Student: Which surface of the target, a bacterial DUF433-containing protein, does this nanobody cover? Here are the sequences.

Target: MQFEDYFYFFEDEIRLKGHRIWIDDVVNYYHQGYSPEQIASEFPGLKLEVLYATIAYYLHNQAQIDAYITQLKAWRERQYQTARTNSMMHRLRERVQRSP

Starting nanobody: QVQLVESGGGLVQAGGSLRLSCAVSGRTSSLRTFGWFRQAPGKEREFVAGILVKSGKTYVADSAKGRFTISRDNAKNSVYLQMDSLKPEDTALYYCAASNLEFSLMAYNPALYAYWGQGTQVTVSS

Structure prediction before any mutation:
Amino acid sequence: MQFEDYFYFFEDEIRLKGHRIWIDDVVNYYHQGYSPEQIASEFPGLKLEVLYATIAYYLHNQAQIDAYITQLKAWRERQYQTARTNSMMHRLRERVQRSP
Amino acid sequence: QVQLVESGGGLVQAGGSLRLSCAVSGRTSSLRTFGWFRQAPGKEREFVAGILVKSGKTYVADSAKGRFTISRDNAKNSVYLQMDSLKPEDTALYYCAASNLEFSLMAYNPALYAYWGQGTQVTVSS
Repeated sequence: MQFEDYFYFFEDEIRLKGHRIWIDDVVNYYHQGYSPEQIASEFPGLKLEVLYATIAYYLHNQAQIDAYITQLKAWRERQYQTARTNSMMHRLRERVQRSP
Repeated sequence: QVQLVESGGGLVQAGGSLRLSCAVSGRTSSLRTFGWFRQAPGKEREFVAGILVKSGKTYVADSAKGRFTISRDNAKNSVYLQMDSLKPEDTALYYCAASNLEFSLMAYNPALYAYWGQGTQVTVSS
């Protein structure tokens, strides 16, 4: 089993397989000083194994994932401003509505 | 470890064609994105083209659209850059790069790539 088996990669998103949780959500808590157990308490149903695997994967690829998260935040900000300007809110709601 | 070795560079007249190859070896099963970048003297490294391992979807920089095509051969563990209608502005050191991360719209960012080759020189004469 490789660390990448814990994730679903899609269109510049990295989601924890079987969960509605993205790697940047976990990393954000980790940077705030939360222990893995404290992070797990924020995400009902997240197994501790998956959480520890996510943190290990992050630390192993830290430079690349930090760059990815920085770029993802910048991209989301541009999309948010475009949606406000052009009333393109349905794209943002479509992401929420398409989650299983 | 992952190793990338570029080949196929050289001197070509403007309007000509070259095909670059990137031989990929080592622990390749976790790789999800390949890219080609280039760097001319005195300039920053810039994105040329990228390809997703799983879907085969490709992305090409605006400066190369219609002229350059990226492809991958799973059986040979190789990534290619077909460069047509070459211009003197394409003169650069061309690098193959790889990432364990899958990304599409962010493929232009070299910081997302963990593995890099040594580069192969392409020189386009006028």

Tutor: It covers a strand and loop carrying the target's Phe9, Glu11 and Asp12, and a helical face including Asn61, Gln64, Tyr68 and Gln71, mostly through CDR3. Nanobody numbering here is sequential. These structures and binding outcomes are all predictions, with no affinity measurements behind them.

Student: The starting nanobody is our working design. Does Asn100Phe + Tyr108Leu + Tyr113Arg improve its fit?

Tutor: No, predicted binding worsens greatly. In CDR3, Asn100 and Tyr108 hydrogen-bond to target Asn61 and Gln71, which their hydrophobic replacements' side chains cannot do, while Tyr113 only grazes target Gln64. The variant has no reliable placement, so the cause is uncertain.

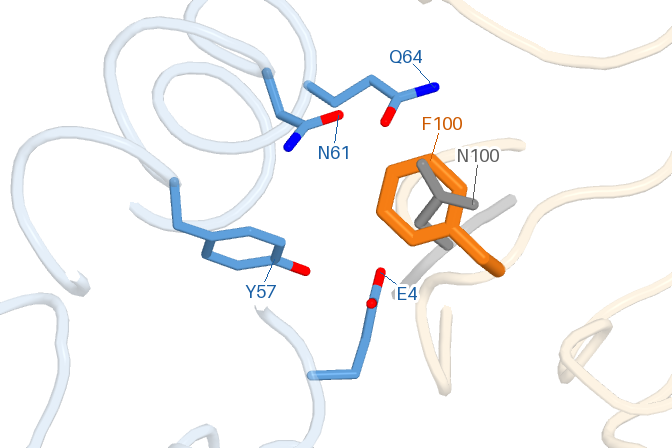
Asn100Phe near target Asn61 and Gln64, with the old side chain gray, the new one orange and target residues blue. Throughout, dashed lines are the polar contacts of just the one model drawn; only those that persist from model to model count as bonds in the text.

Student: Is Phe103Ser + Ser104Asn + Leu112Ile a poorer binder than the working design?

Tutor: Yes, it is predicted to be poorer. These CDR3 residues respectively brush target Asp12, hydrogen-bond to it, and rest against target Ala67 and Tyr68. The new arrangement is unresolved, so I cannot single out one change.

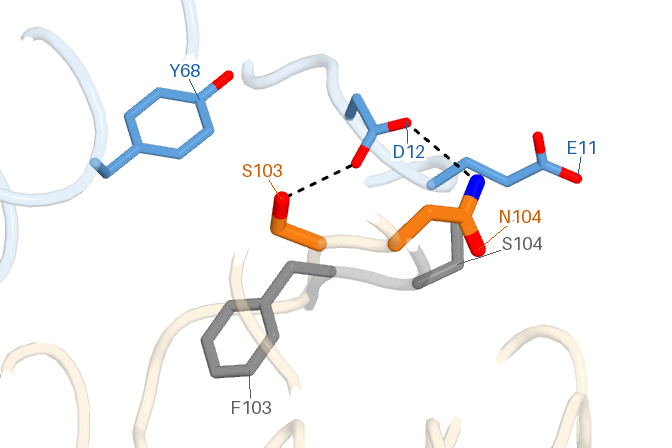
Ser104Asn and Phe103Ser near target Glu11, Asp12 and Tyr68.

Student: Is binding lost with Ser30Thr + Arg32Asn + Glu102Leu?

Tutor: No, predicted binding is roughly preserved, and the working design stays. In CDR1, Thr30 remains peripheral, and the shorter Asn32 gives up arginine's packing against target Glu4 and Phe9. In CDR3, Leu102 meets that Phe9 as glutamate does, suggesting the contact needs no charge.

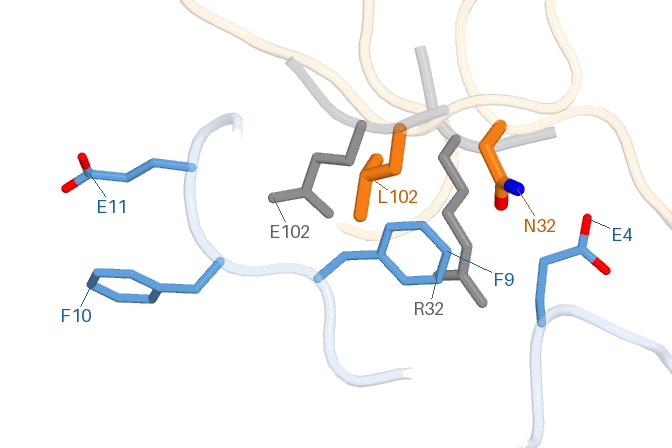
Glu102Leu and Arg32Asn near target Glu4, Phe9, Phe10 and Glu11.

Student: Does Ser104Thr disrupt association?

Tutor: No, modelled association is essentially unaffected. Threonine retains a hydroxyl and the hydrogen bonds to target Asp12. It also leans on target Glu11 without clear benefit, so Ser104 stays.

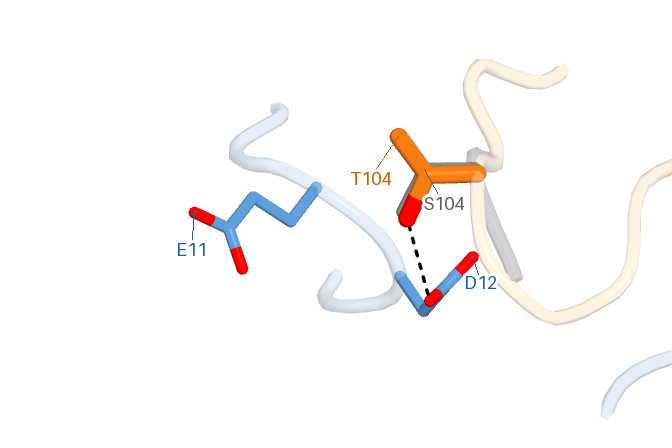
Ser104Thr beside target Glu11 and Asp12.

Student: Does Phe103Ala improve complementarity?

Tutor: No, computed binding worsens, and the nanobody has no dependable position. Phe103 hardly reaches target Asp12, so contacts don't explain this. Its side chain may help shape CDR3 in a way alanine cannot.

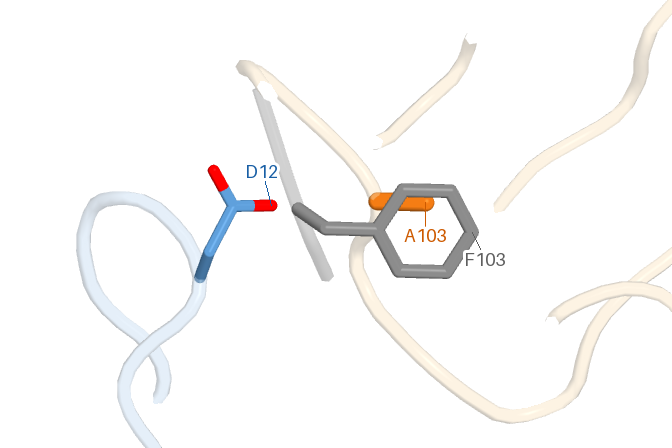
Phe103Ala near target Asp12.

Student: Does Arg32Lys + Leu105Gly + Tyr108His make a poorer binder?

Tutor: Yes, a poorer one in the prediction, with no settled pose. Arg32's packing against target Glu4 and Phe9 and Tyr108's bond to target Gln71 are both at stake. Glycine might also loosen CDR3 where Leu105 makes a backbone hydrogen bond with target Asp12.

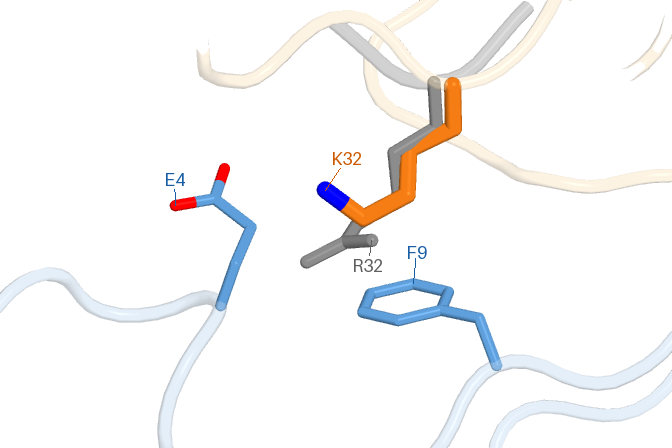
Arg32Lys near target Glu4 and Phe9.

Student: Is binding lost with Ser30Asn + Ser104Asp + Tyr108Trp?

Tutor: No, it is expected to stay about level, and we keep the working design. Asn30 remains marginal. Asp104 loses serine's side-chain bond to target Asp12, but keeps the backbone bond and touches target Glu11. Trp108 lies against target Gln71 instead of hydrogen-bonding. Neither lost bond seems indispensable.

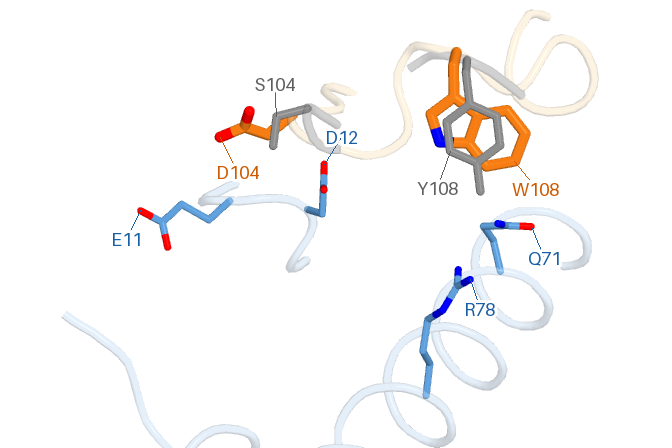
Ser104Asp and Tyr108Trp near target Glu11, Asp12, Gln71 and Arg78.

Student: Does Met106Phe disrupt association?

Tutor: No, predicted association is promoted, and this becomes the working design. In CDR3, Met106 touches target Asp12, Tyr68, Gln71 and Leu72. Phenylalanine keeps the last two and reaches target Trp75, while the nanobody's Leu105 settles against Asp12. A rigid aromatic ring probably suits this largely hydrophobic helical patch.

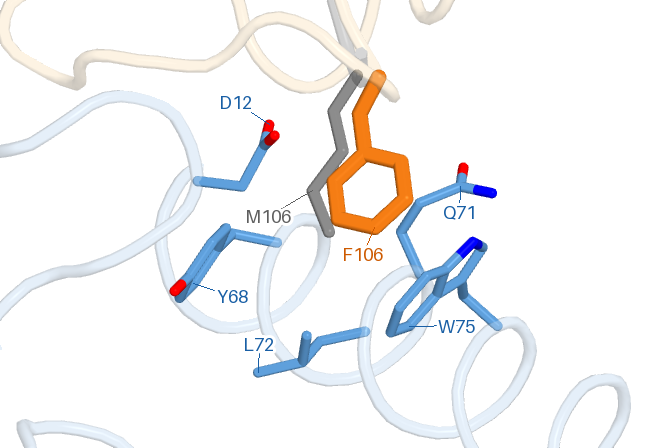
Met106Phe among target Asp12, Tyr68, Gln71, Leu72 and Trp75.

Student: Does Glu102Leu + Leu105Lys + Ala107Ile improve the interface?

Tutor: Yes, predicted binding improves, and these CDR3 changes are carried forward. Lys105 keeps leucine's contacts with target Asp12 and Trp75 and adds a salt bridge to Asp12. Leu102 still lies along target Phe9, Phe10 and Glu11, trading a bond to Glu11's backbone for a backbone-to-backbone bond with Asp12. Position 107 has no steady contact either way.

The nanobody's Leu52 and Ser104 also gain contacts with target Glu11, while its Asn109 loses a bond to target Gln71. Removing negative charge and adding positive charge plausibly suits this acidic loop, though no change is isolated.

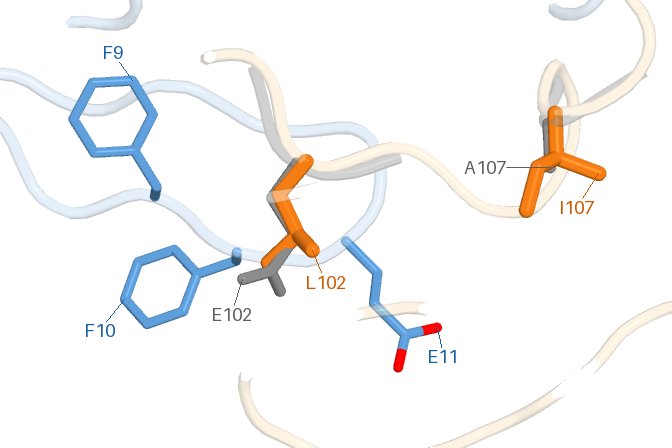
Glu102Leu and Ala107Ile, with target Phe9, Phe10 and Glu11.

Student: Is Ser55Asn a poorer binder than this working design?

Tutor: Yes, far poorer by prediction. Neither side chain at this CDR2 position steadily touches the target, so the effect looks indirect. The nanobody's Leu52 contact and Lys57 salt bridge with target Glu11 vanish, as does Arg32's contact with target Phe9, although Asn109 regains its bond.

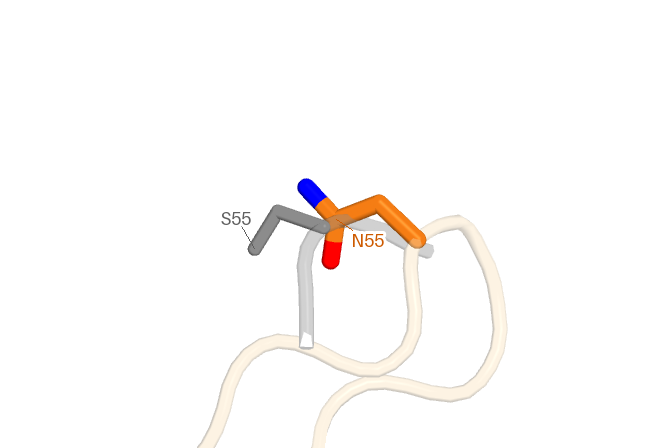
Ser55Asn, with no target residue close enough to draw.

Student: Is binding lost with Phe34Val?

Tutor: Yes, modelled binding declines sharply. This CDR1 position has no lasting target contact before or after. The nanobody's Leu52 and Lys57 again leave target Glu11, and Arg32 shifts from target Phe9 to Glu4. The larger ring may support the binding loops from within.

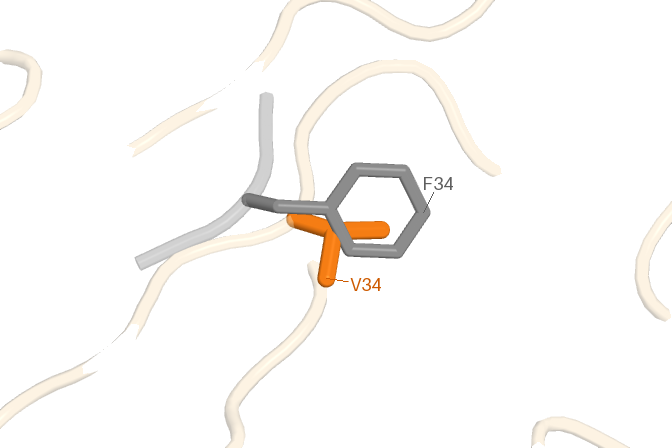
Phe34Val, with no target residue near enough to show.

Student: Does Arg27Tyr + Arg32His + Leu101Glu disrupt association?

Tutor: Yes, severely in the prediction. In CDR1, Tyr27 sits closer against target Gln2, and His32 retains target Phe9. In CDR3, position 101 moves from target Gln64 and Ile65 to Phe9 and Ile14, where placing a charge is probably costly. The nanobody also loses Asn100's bond to target Asn61 and CDR2's hold on target Glu11.

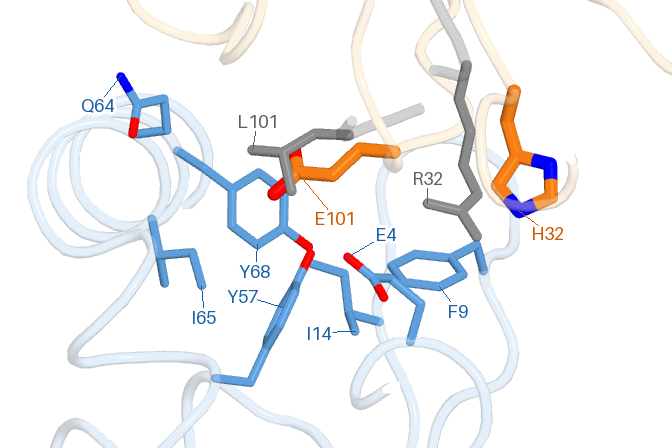
Leu101Glu and Arg32His near target Phe9, Ile14, Gln64 and Ile65.

Student: Does Phe103Trp + Ser104Arg + Phe106Ala improve complementarity?

Tutor: No, computed binding worsens greatly, leaving no trustworthy pose. Alanine cannot replace Phe106's ring against target Gln71, Leu72 and Trp75. The two larger residues might also crowd the target's Glu11 and Asp12, where Ser104 hydrogen-bonds.

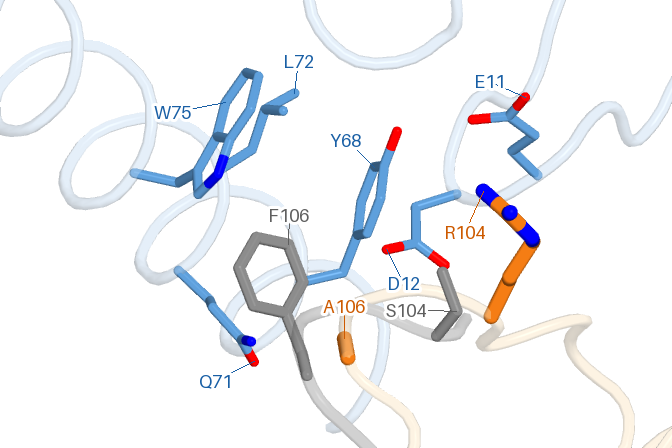
Phe106Ala and Ser104Arg near target Glu11, Asp12, Leu72 and Trp75.

Student: Is Arg32Leu + Leu101Lys + Phe103Arg a poorer binder?

Tutor: Yes, it is predicted to be much poorer, and its placement is uncertain. Arg32's contact with target Phe9 may suffer, and charges replace two hydrophobic CDR3 residues. Leu101 lies against target Gln64 and Ile65, and that site may dislike either charge, though both variants carry other changes.

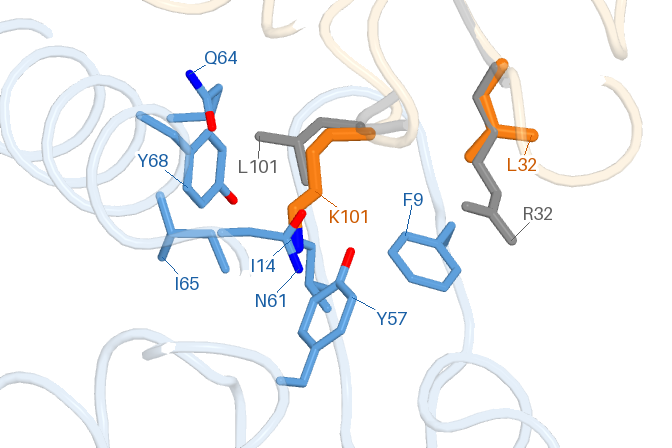
Leu101Lys and Arg32Leu, laid onto the earlier design's pose, near target Phe9, Gln64 and Ile65.

Student: Is binding lost with Tyr59Arg + Asn100Tyr + Leu102Ile?

Tutor: Yes, expected binding falls steeply. Tyr100 keeps the bond to target Asn61 and adds one to Gln64. However, Ile102 loses target Phe10 and the backbone bond with Asp12, and CDR2's Arg59 loses tyrosine's faint touch on target Glu11. The nanobody's Arg32, Leu52 and Lys57 also lose contacts, so the local gain may be outweighed.

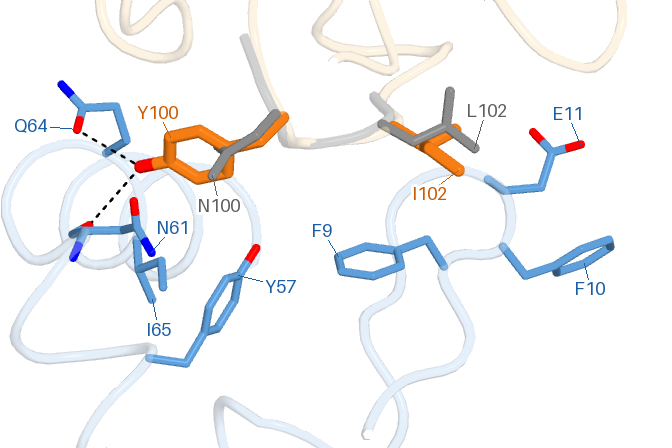
Asn100Tyr and Leu102Ile near target Phe10, Glu11, Asn61 and Gln64.

Student: Does Arg27Gly + Leu102Gly + Phe103Pro disrupt association?

Tutor: No, predicted association is about the same, and the working design stays. Gly27 drops a marginal contact with target Gln2, Gly102 gives up leucine's packing and backbone bond, and Pro103 still skims target Asp12. The contacts don't explain this tolerance. The nanobody's Leu52 and Lys57 leave target Glu11 here too, so that loss alone cannot account for the earlier declines.

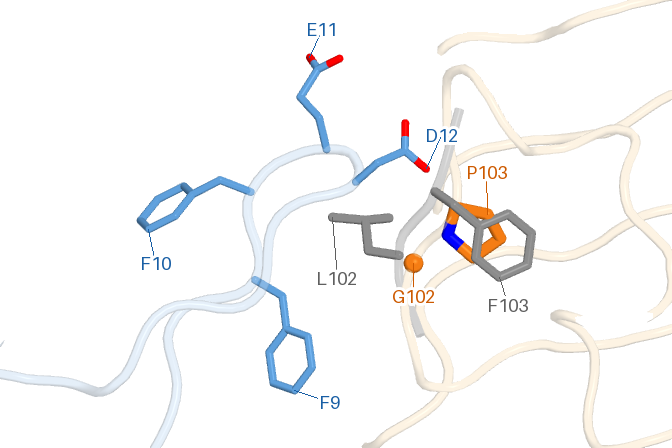
Leu102Gly and Phe103Pro near target Phe9, Phe10, Glu11 and Asp12.

Student: Does Leu52Gly + Ser55Asn + Phe103Leu improve the fit?

Tutor: Yes, modelled binding improves, giving a new working design. Gly52 relinquishes target Glu11, Asn55 now hydrogen-bonds to it, and Leu103 stays barely within reach of target Asp12. The nanobody's Leu101 gains target Ile14 and Tyr68, and Asn109 regains target Gln71, while Leu102 leaves target Phe9 and Ser104 and Lys105 each lose a contact with Asp12.

Ser55Asn alone is predicted to do badly, so its neighbours matter. Perhaps removing Leu52's bulk gives asparagine room, though Phe103Leu may contribute.

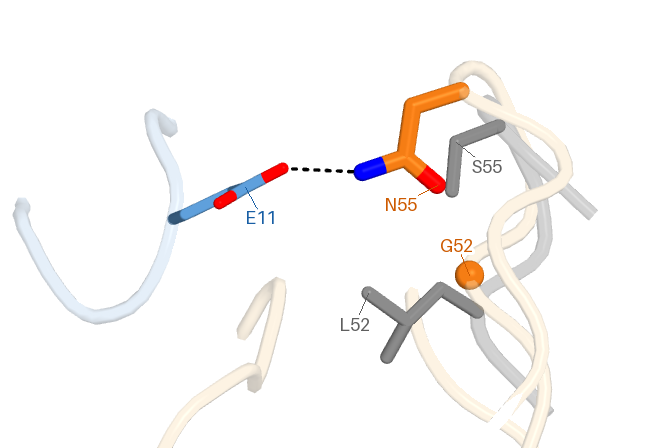
Ser55Asn and Leu52Gly beside target Glu11.

Student: Does Arg32Phe make a poorer binder?

Tutor: Yes, a poorer one in the prediction. Both side chains lie against target Phe9, and the nanobody's Arg27 even gains bonds to target Gln2 and Glu4, while Leu102 recovers Phe9. The contacts don't explain the decline, and Arg32 stays.

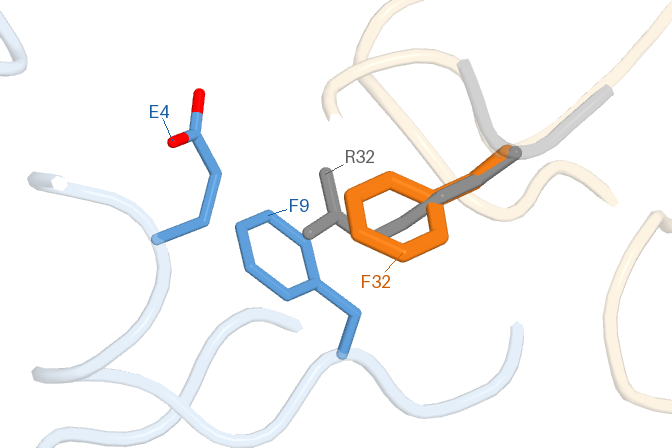
Arg32Phe near target Glu4 and Phe9.

Student: Which design is best overall?

Tutor: The one carrying Leu52Gly + Ser55Asn + Glu102Leu + Phe103Leu + Leu105Lys + Met106Phe + Ala107Ile. It is predicted to bind far better than the start, with a confidently modelled interface.

Final nanobody: QVQLVESGGGLVQAGGSLRLSCAVSGRTSSLRTFGWFRQAPGKEREFVAGIGVKNGKTYVADSAKGRFTISRDNAKNSVYLQMDSLKPEDTALYYCAASNLLLSKFIYNPALYAYWGQGTQVTVSS

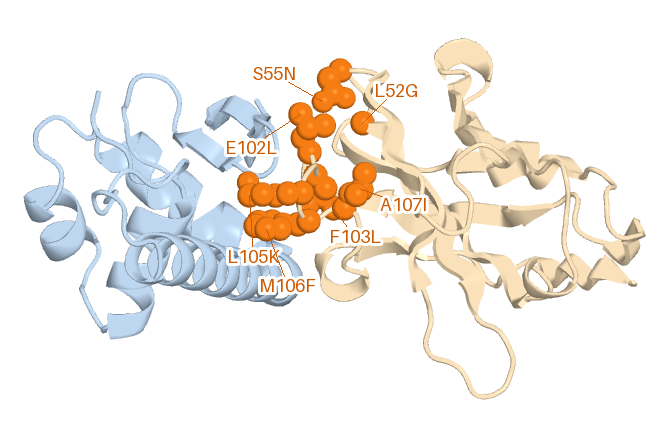
The whole final complex, with the target pale blue, the nanobody pale orange and side chains differing from the start as orange spheres.

Student: What does this target want from a binder?

Tutor: The predictions favor hydrophobic side chains against its helical face and polar partners for its acidic loop. The clearest single gain is aromatic Phe106, against target Tyr68, Leu72 and Trp75. Leu101 covers target Ile14 and Tyr68, and Leu112 covers target Ala67 and Tyr68.

At target Glu11 and Asp12, they favor salt bridges from Lys57 and Lys105, a small polar residue at 104, backbone bonds from CDR3, and Asn55 when accompanied by Gly52 and Leu103. Asn100, Tyr108 and Asn109 add hydrogen bonds to target Asn61 and Gln71.

They argue against valine at nanobody position 34, alanine at 103, phenylalanine at 32 and Ser55Asn by itself. Less certainly, since these changes come in groups, they suggest avoiding a charge at 101, a bulky residue at 104 and a small one at 106.